# Editing a nanobody against a DUF2769 protein

The target is a small, cysteine-rich DUF2769 domain-containing protein, possibly one domain of a longer chain. The binder is a 118-residue nanobody.

Target sequence: MAKVKDTPENLKICLQGNCDKCPSYPEGSGEGLYCARSKSKKPIERKGCNCPECPVWIDNGLSGMYYCIKGSAI

Starting binder: QVQLQESGGGLVQAGGSLRLSCAASGSISSNNYMGWYRQAPGKEREFVAAINSIGRAAYADSVKGRFTISRDNAKNTVYLQMNSLKPEDTAVYYCAVIDTEYYYRRYWGQGTQVTVSS

Backbone model:
């Protein structure tokens, strides 16, 4: 079971300056909230990770990075 | 506009303690996160600790049990008590504020050097 709930509120947080401004985010993908959902459908290069600055990451006690590559936090 | 002022860094022997402070001034909402990140030469900046407006704290695994984050909401000030310091804690420590009411704007301090000698 994923540690982060897939809710509209979490997705809003994710796409309002967190995931969508991450250097590794696949621009134009329409994706988000990888830590609750699943890894990106696009190939991702590791160009940096904003996860530790994200309220969803902090509030849910996450410790991983690059959920866009790894998939949801379990 | 938010301004951050850090203090408390310095040189300390391994096993020692330091207390960092960061005061935020300017217009921030009551719903925010305050936190500490650090960067050693040649390494990426890493998360240390953060605390939300109701006092819930999160810590990096490498500092759990040694560091304590706290905040004074009346002063918009965050503190980091660093105990049992190790040489690998040597880094520039940055204060950050994440304001949740204004598109999650991030404000960063200028950084304060912490050096732990063996």
């Amino acid at each position: 079971m994923a540690k982060v709930k897939d809710t509209p509120e979490n997705l809003k947080i994710c796409l309002q300056g967190n995931c969508d401004k991450c250097p590794s985010y696949p621009e134009g993908s329409g994706e988000g909230l990888y830590c609750a959902r699943s890894k990106s459908k696009k190939p991702i290069e590791r160009k940096g990770c904003n996860c530790p600055e994200c309220p969803v990451w902090i509030d849910n006690g996450l410790s991983g990075m690059y959920y866009c590559i790894k998939g949801s936090a379990i | 506009q938010v301004q951050l002022q850090e203090s408390g860094g310095g040189l300390v022997q391994a096993g020692g303690s330091l207390r960092l402070s960061c005061a935020a001034s300017g217009s921030i909402s009551s719903n925010n996160y305050m936190g500490w990140y650090r960067q050693a030469p040649g390494k990426e900046r890493e998360f240390v600790a953060a605390i939300n407006s109701i006092g819930r704290a999160a810590y990096a695994d490498s500092v759990k049990g040694r560091f304590t984050i706290s905040r004074d909401n009346a002063k918009n000030t965050v503190y980091l008590q660093m105990n049992s310091l190790k040489p690998e804690d040597t880094a520039v420590y940055y204060c950050a504020v994440i304001d949740t009411e204004y598109y999650y704007r991030r404000y960063w301090g200028q950084g304060t050097q912490v050096t732990v000698s063996s």

The target's site centers on a helical stretch holding Pro52, Glu53, Pro55, Trp57, Ile58 and Asp59, alongside Ile13 and the loop from Gln16 to Asn18. Numbering is sequential along each chain and follows no antibody scheme.

All structures and outcomes here are computed predictions, not measurements. Each mutant is compared with the template, the best design so far.

## Arg106→Lys

Problem: Does Arg106→Lys, in the binder's CDR3 loop, undermine the starting design?

Solution: No, it is predicted to build on it. Arginine forms a salt bridge and a backbone hydrogen bond with target Glu53. Lysine gives these up, still touches Glu53 and hydrogen-bonds to target Asn18, and adds a bond to the target's Gly17 backbone. Its compact amine may suit this loop better. Elsewhere, binder Tyr104 meets target Asn18, and binder Arg56 loses its bond to target Asp59. This mutant becomes the template.

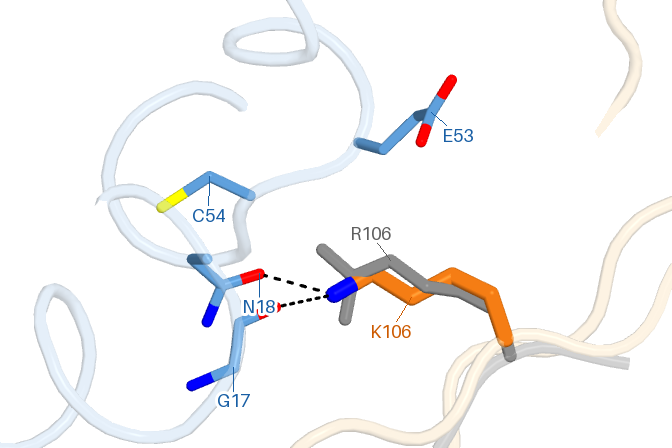
Arg106→Lys near target Gly17, Asn18, Glu53 and Cys54, with the old side chain gray, the new one orange and target residues blue. These views use one predicted model apiece and draw its polar contacts as dashes; a bond that most other predictions lack is treated as absent in the text.

## Tyr33→Asp

Problem: Is the mutant with Tyr33→Asp, in CDR1, a better binder than the template?

Solution: No, it is predicted to be far poorer. Tyrosine rests against target Pro55, Ile58 and Asp59 and hydrogen-bonds to Asp59. With aspartate, no reliable binding arrangement emerges. Losing the ring plausibly leaves this partly hydrophobic patch uncovered.

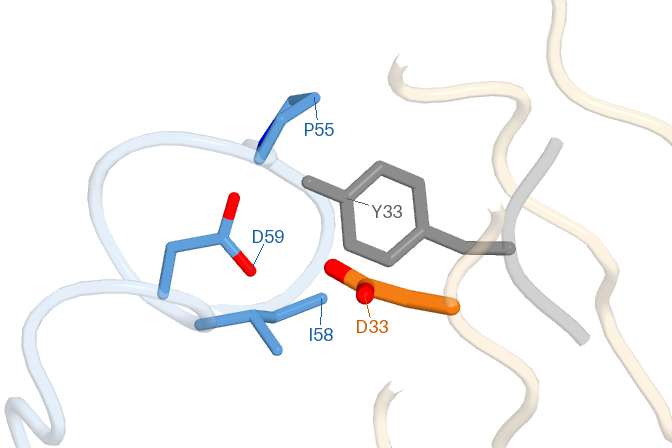
Tyr33→Asp beside target Pro55, Ile58 and Asp59.

## Tyr33→Trp

Problem: What happens to binding with Tyr33→Trp?

Solution: Predicted binding falls sharply. Of tyrosine's target partners, tryptophan keeps only Ile58. Binder Ala50 also loses target Ile58, and binder Tyr104 loses target Asn18. An aromatic ring alone seems insufficient.

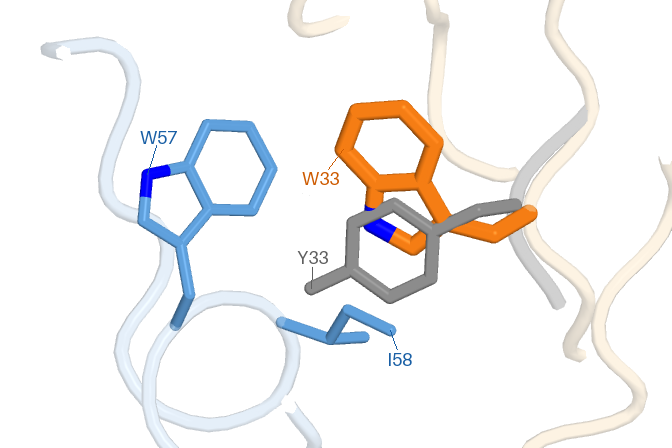
Tyr33→Trp near target Trp57 and Ile58, with the old binder overlaid on the new pose.

## Ala58→Phe

Problem: Would Ala58→Phe, in the binder's CDR2, tighten or loosen the grip?

Solution: Tighten it, by prediction. Alanine only grazes target Ile58, whereas phenylalanine lies against both Ile58 and Asp59. The ring probably buries surface that a methyl group cannot reach. The template now carries Lys106 and Phe58.

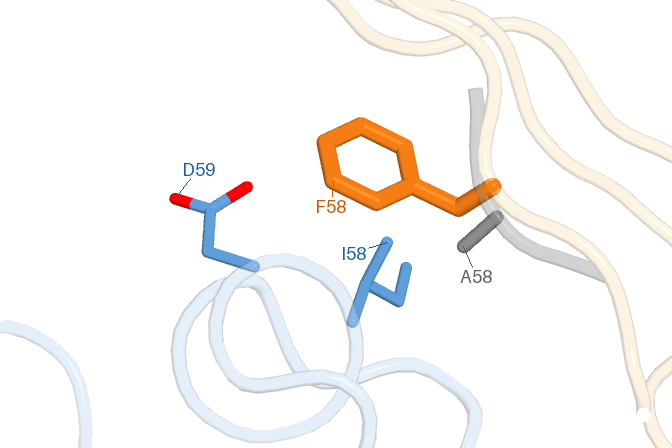
Binder Ala58→Phe beside target Ile58 and Asp59.

## Phe58→Gly

Problem: Does Phe58→Gly undermine what the template does well?

Solution: Yes, it is expected to weaken binding. The ring's contact with target Ile58 and Asp59 gives way to glancing touches on Pro52, Trp57 and Ile58, and the binder shifts. Its framework Tyr37 trades target Pro52 for a hydrogen bond to Glu53, while its Phe47 moves from target Trp57 to Pro52 and Glu53. A side chain here may help seat the nanobody.

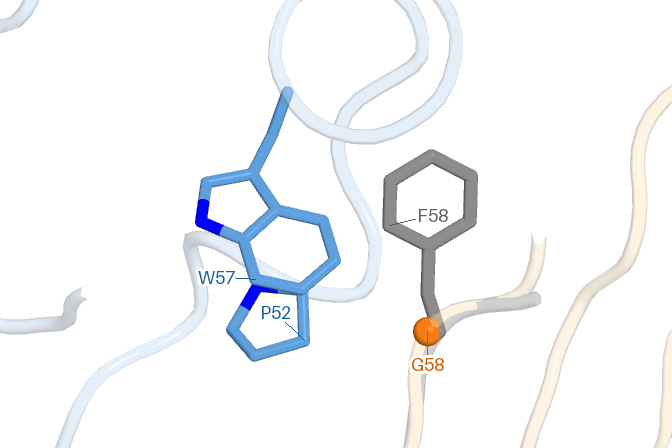
Phe58→Gly near target Pro52 and Trp57, with the old binder superimposed on the new pose.

## Phe58→Trp

Problem: Does Phe58→Trp make a better binder?

Solution: No, the two are predicted to be on par. Tryptophan covers the same target residues, Ile58 and Asp59, and adds a hydrogen bond to the Ile58 backbone without evident benefit. Coverage seems to be what counts. The template keeps Phe58.

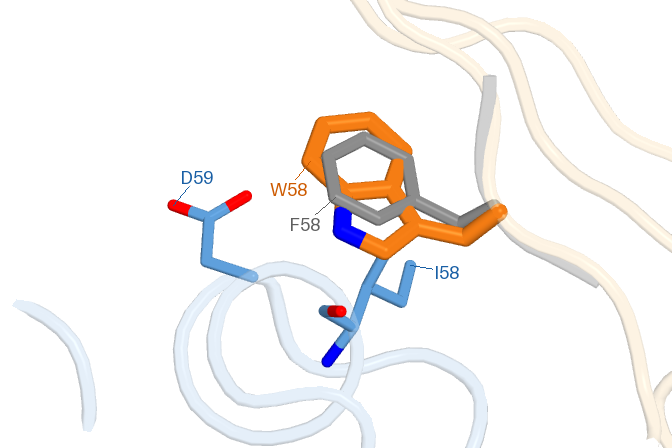
Phe58→Trp beside target Ile58 and Asp59.

## Tyr33→Ile

Problem: Suppose we introduce Tyr33→Ile. How does binding respond?

Solution: Modeled binding decreases. Isoleucine keeps target Pro55 but loses Ile58 and Asp59, and binder Ala50 leaves target Ile58 too. This shorter hydrophobic side chain apparently does only part of tyrosine's job, and it has no hydroxyl to offer.

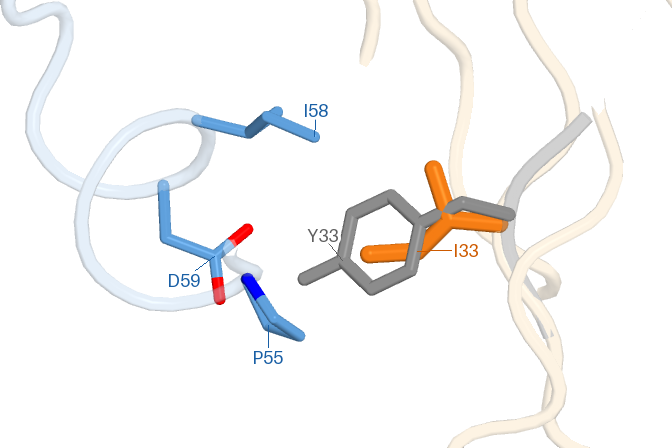
Tyr33→Ile near target Pro55, Ile58 and Asp59.

## Ile98→Tyr

Problem: Would Ile98→Tyr, in CDR3, strengthen or weaken the hold?

Solution: The prediction is a weaker hold. Tyrosine keeps isoleucine's contact with target Glu53 and also reaches Ile58. Meanwhile, binder Lys106 swaps its bond to the target's Gly17 backbone for a salt bridge with Glu53. The larger ring may be drawing that lysine out of a better arrangement.

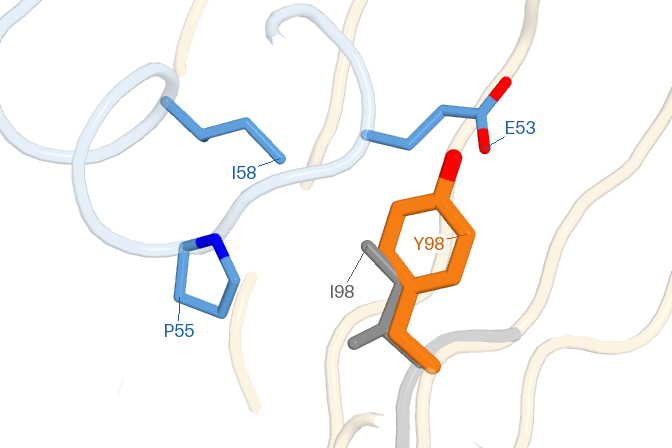
Ile98→Tyr among target Glu53, Pro55 and Ile58.

## Glu101→Tyr

Problem: Does Glu101→Tyr, also in CDR3, compromise the template?

Solution: No, it improves predicted binding. Neither side chain touches the target consistently, so direct contacts do not explain the gain. Binder Tyr104 does acquire a backbone-to-backbone hydrogen bond with target Gln16, which suggests an indirect effect on the loop's shape. Tyr101 joins Lys106 and Phe58 in the template.

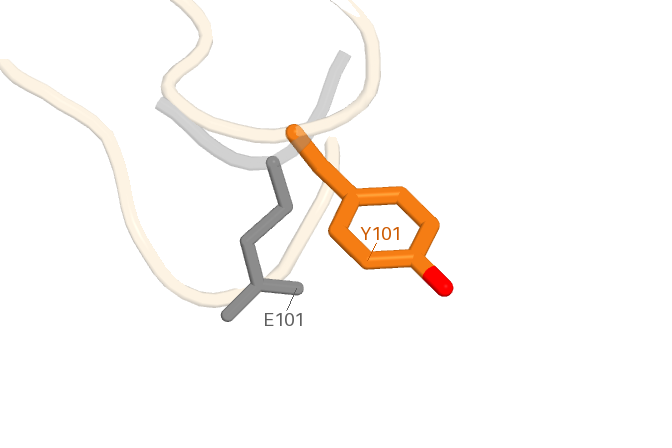
Glu101→Tyr, with no target residue near enough to draw.

## Tyr104→Gly

Problem: Does the CDR3 mutant Tyr104→Gly outdo the template?

Solution: No, it is computed to bind much more poorly. Tyrosine spans target Ile13, Gln16 and Pro55 and makes the backbone bond to Gln16. Glycine merely brushes Asn18 and Pro55, the binder moves, and its Ala50 loses target Ile58. The ring likely anchors CDR3 between the two parts of the site, and glycine's flexibility may add to the cost.

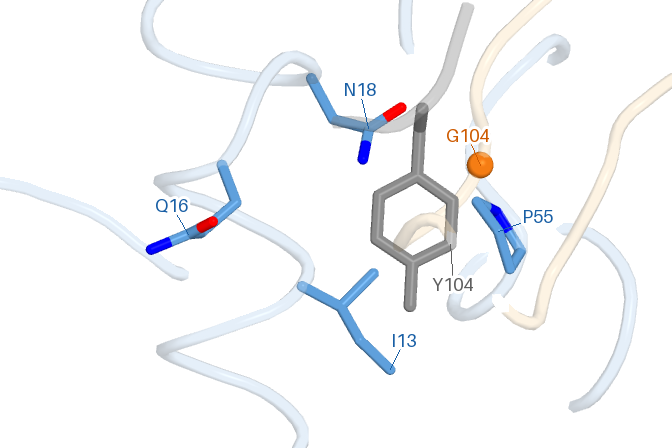
Tyr104→Gly near target Ile13, Gln16, Asn18 and Pro55.

## Tyr33→His

Problem: What does Tyr33→His do to binding?

Solution: Predicted binding drops steeply. Histidine still touches target Ile58 and hydrogen-bonds to Asp59, but no longer lies against Pro55 or Asp59. Binder Thr100 meets target Pro55 instead, and binder Tyr104 loses its packing against target Gln16. The hydrogen bond appears insufficient without tyrosine's broad coverage.

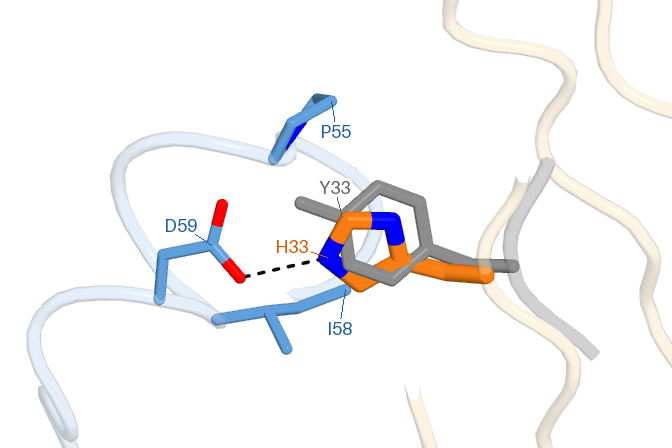
Tyr33→His beside target Pro55, Ile58 and Asp59.

## Lys106→Arg

Problem: Would the reversal Lys106→Arg tighten or loosen the grip?

Solution: Loosen it, according to the prediction. Arginine keeps the bond to target Asn18 and restores the Glu53 salt bridge, but forfeits the Gly17 backbone bond. Again, engaging the target's loop seems worth more than pairing charges.

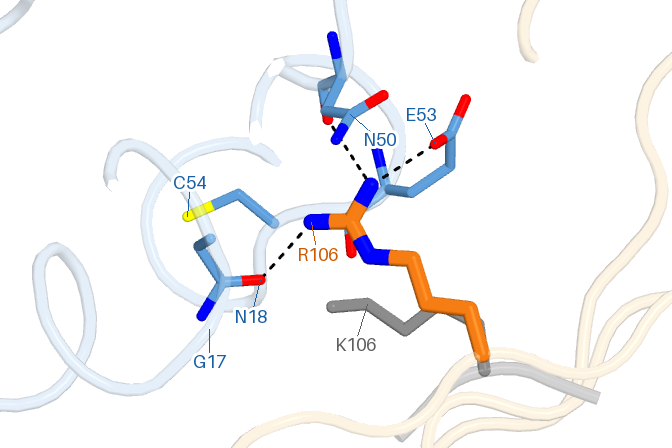
Lys106→Arg near target Gly17, Asn18, Asn50, Glu53 and Cys54.

## Lys106→Asn

Problem: Does Lys106→Asn erode the template's hold?

Solution: Yes, the predicted loss is large. The hydrogen bonds to target Gly17 and Asn18 vanish, and contact with Glu53 becomes marginal. Asparagine can donate hydrogen bonds but is probably too short here, and it lacks the positive charge of lysine and arginine.

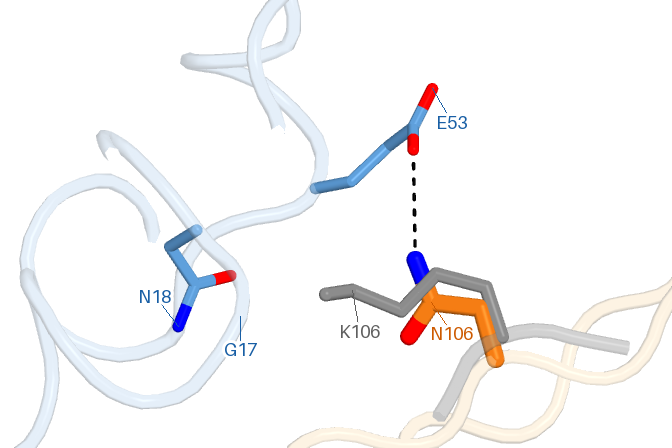
Lys106→Asn near target Gly17, Asn18 and Glu53.

## Ile98→Ser

Problem: Is the Ile98→Ser mutant a better binder?

Solution: No, it is expected to be much worse. In the current template, isoleucine sits against target Glu53 and Pro55. Serine hardly reaches Glu53, and binder Tyr104 loses its backbone bond to target Gln16. Together with the tyrosine mutant, this suggests a space suited to a medium-sized hydrophobic side chain.

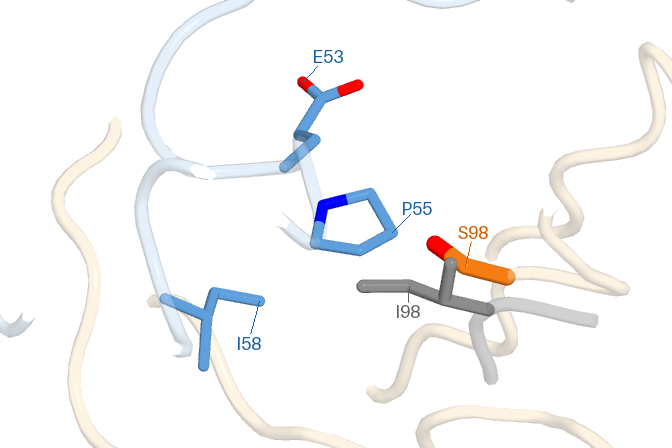
Ile98→Ser near target Glu53, Pro55 and Ile58.

## Tyr33→Asn

Problem: How does binding change with Tyr33→Asn?

Solution: Computed binding decreases greatly. Tyrosine's hold on target Pro55, Ile58 and Asp59 gives way to a complex that cannot be modeled dependably. Neutral asparagine fares like aspartate, so charge repulsion from target Asp59 is unlikely to be the whole explanation. Both are probably too small and polar.

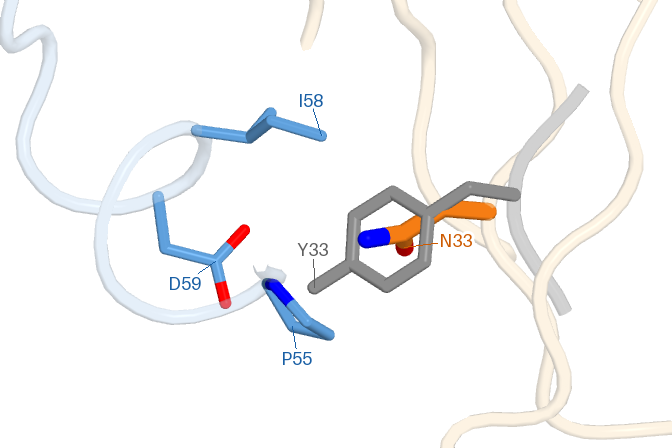
Tyr33→Asn beside target Pro55, Ile58 and Asp59.

## Phe58→Ala

Problem: Would Phe58→Ala firm up or relax the grip?

Solution: It is predicted to relax it. Alanine loses target Asp59 and only skims Ile58. This mirrors the earlier gain and supports the value of a large ring here. The template keeps Phe58.

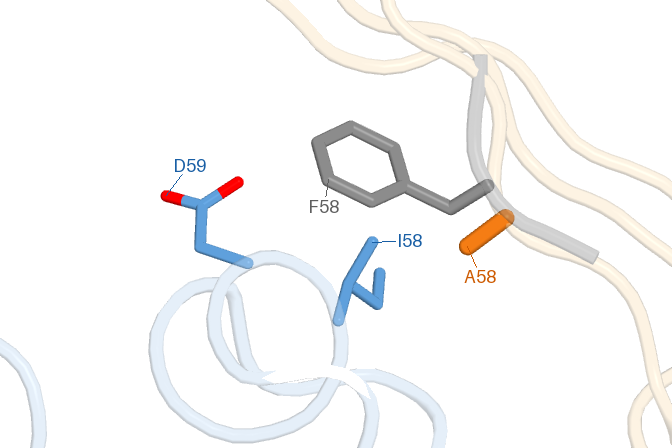
Binder Phe58→Ala beside target Ile58 and Asp59.

## What this target wants from a binder

The best design carries Arg106→Lys, Ala58→Phe and Glu101→Tyr. It is predicted to bind far better than the starting nanobody, with moderate confidence in the modeled interface.

Final binder: QVQLQESGGGLVQAGGSLRLSCAASGSISSNNYMGWYRQAPGKEREFVAAINSIGRAFYADSVKGRFTISRDNAKNTVYLQMNSLKPEDTAVYYCAVIDTYYYYRKYWGQGTQVTVSS

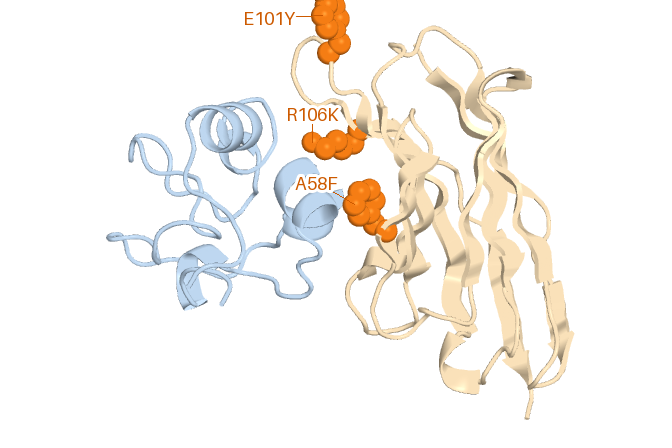
The final complex, with the target pale blue, the binder pale orange and side chains that differ from the start as orange spheres.

The predictions favor broad rings over the target's helical surface. Binder position 33 wants tyrosine, which covers target Pro55 and Ile58 while bonding to Asp59. Binder position 58 takes phenylalanine or tryptophan against target Ile58 and Asp59, and binder Tyr104 links target Pro55 to Ile13 and Gln16.

In CDR3, they also favor mid-sized, hydrophobic isoleucine at 98, long, charged lysine at 106 to reach target Gly17 and Asn18, and tyrosine over glutamate at 101, probably for indirect reasons. The binder's framework residues Tyr37, Arg45, Phe47 and Trp108 meet the target around Pro52, Glu53 and Trp57, but their importance is untested.

The predictions argue against small side chains at binder positions 58, 98, 104 and 106, a bulky ring at 98, and every substitute tried at 33. They also warn against trading the bond to the target's Gly17 backbone for a salt bridge with Glu53.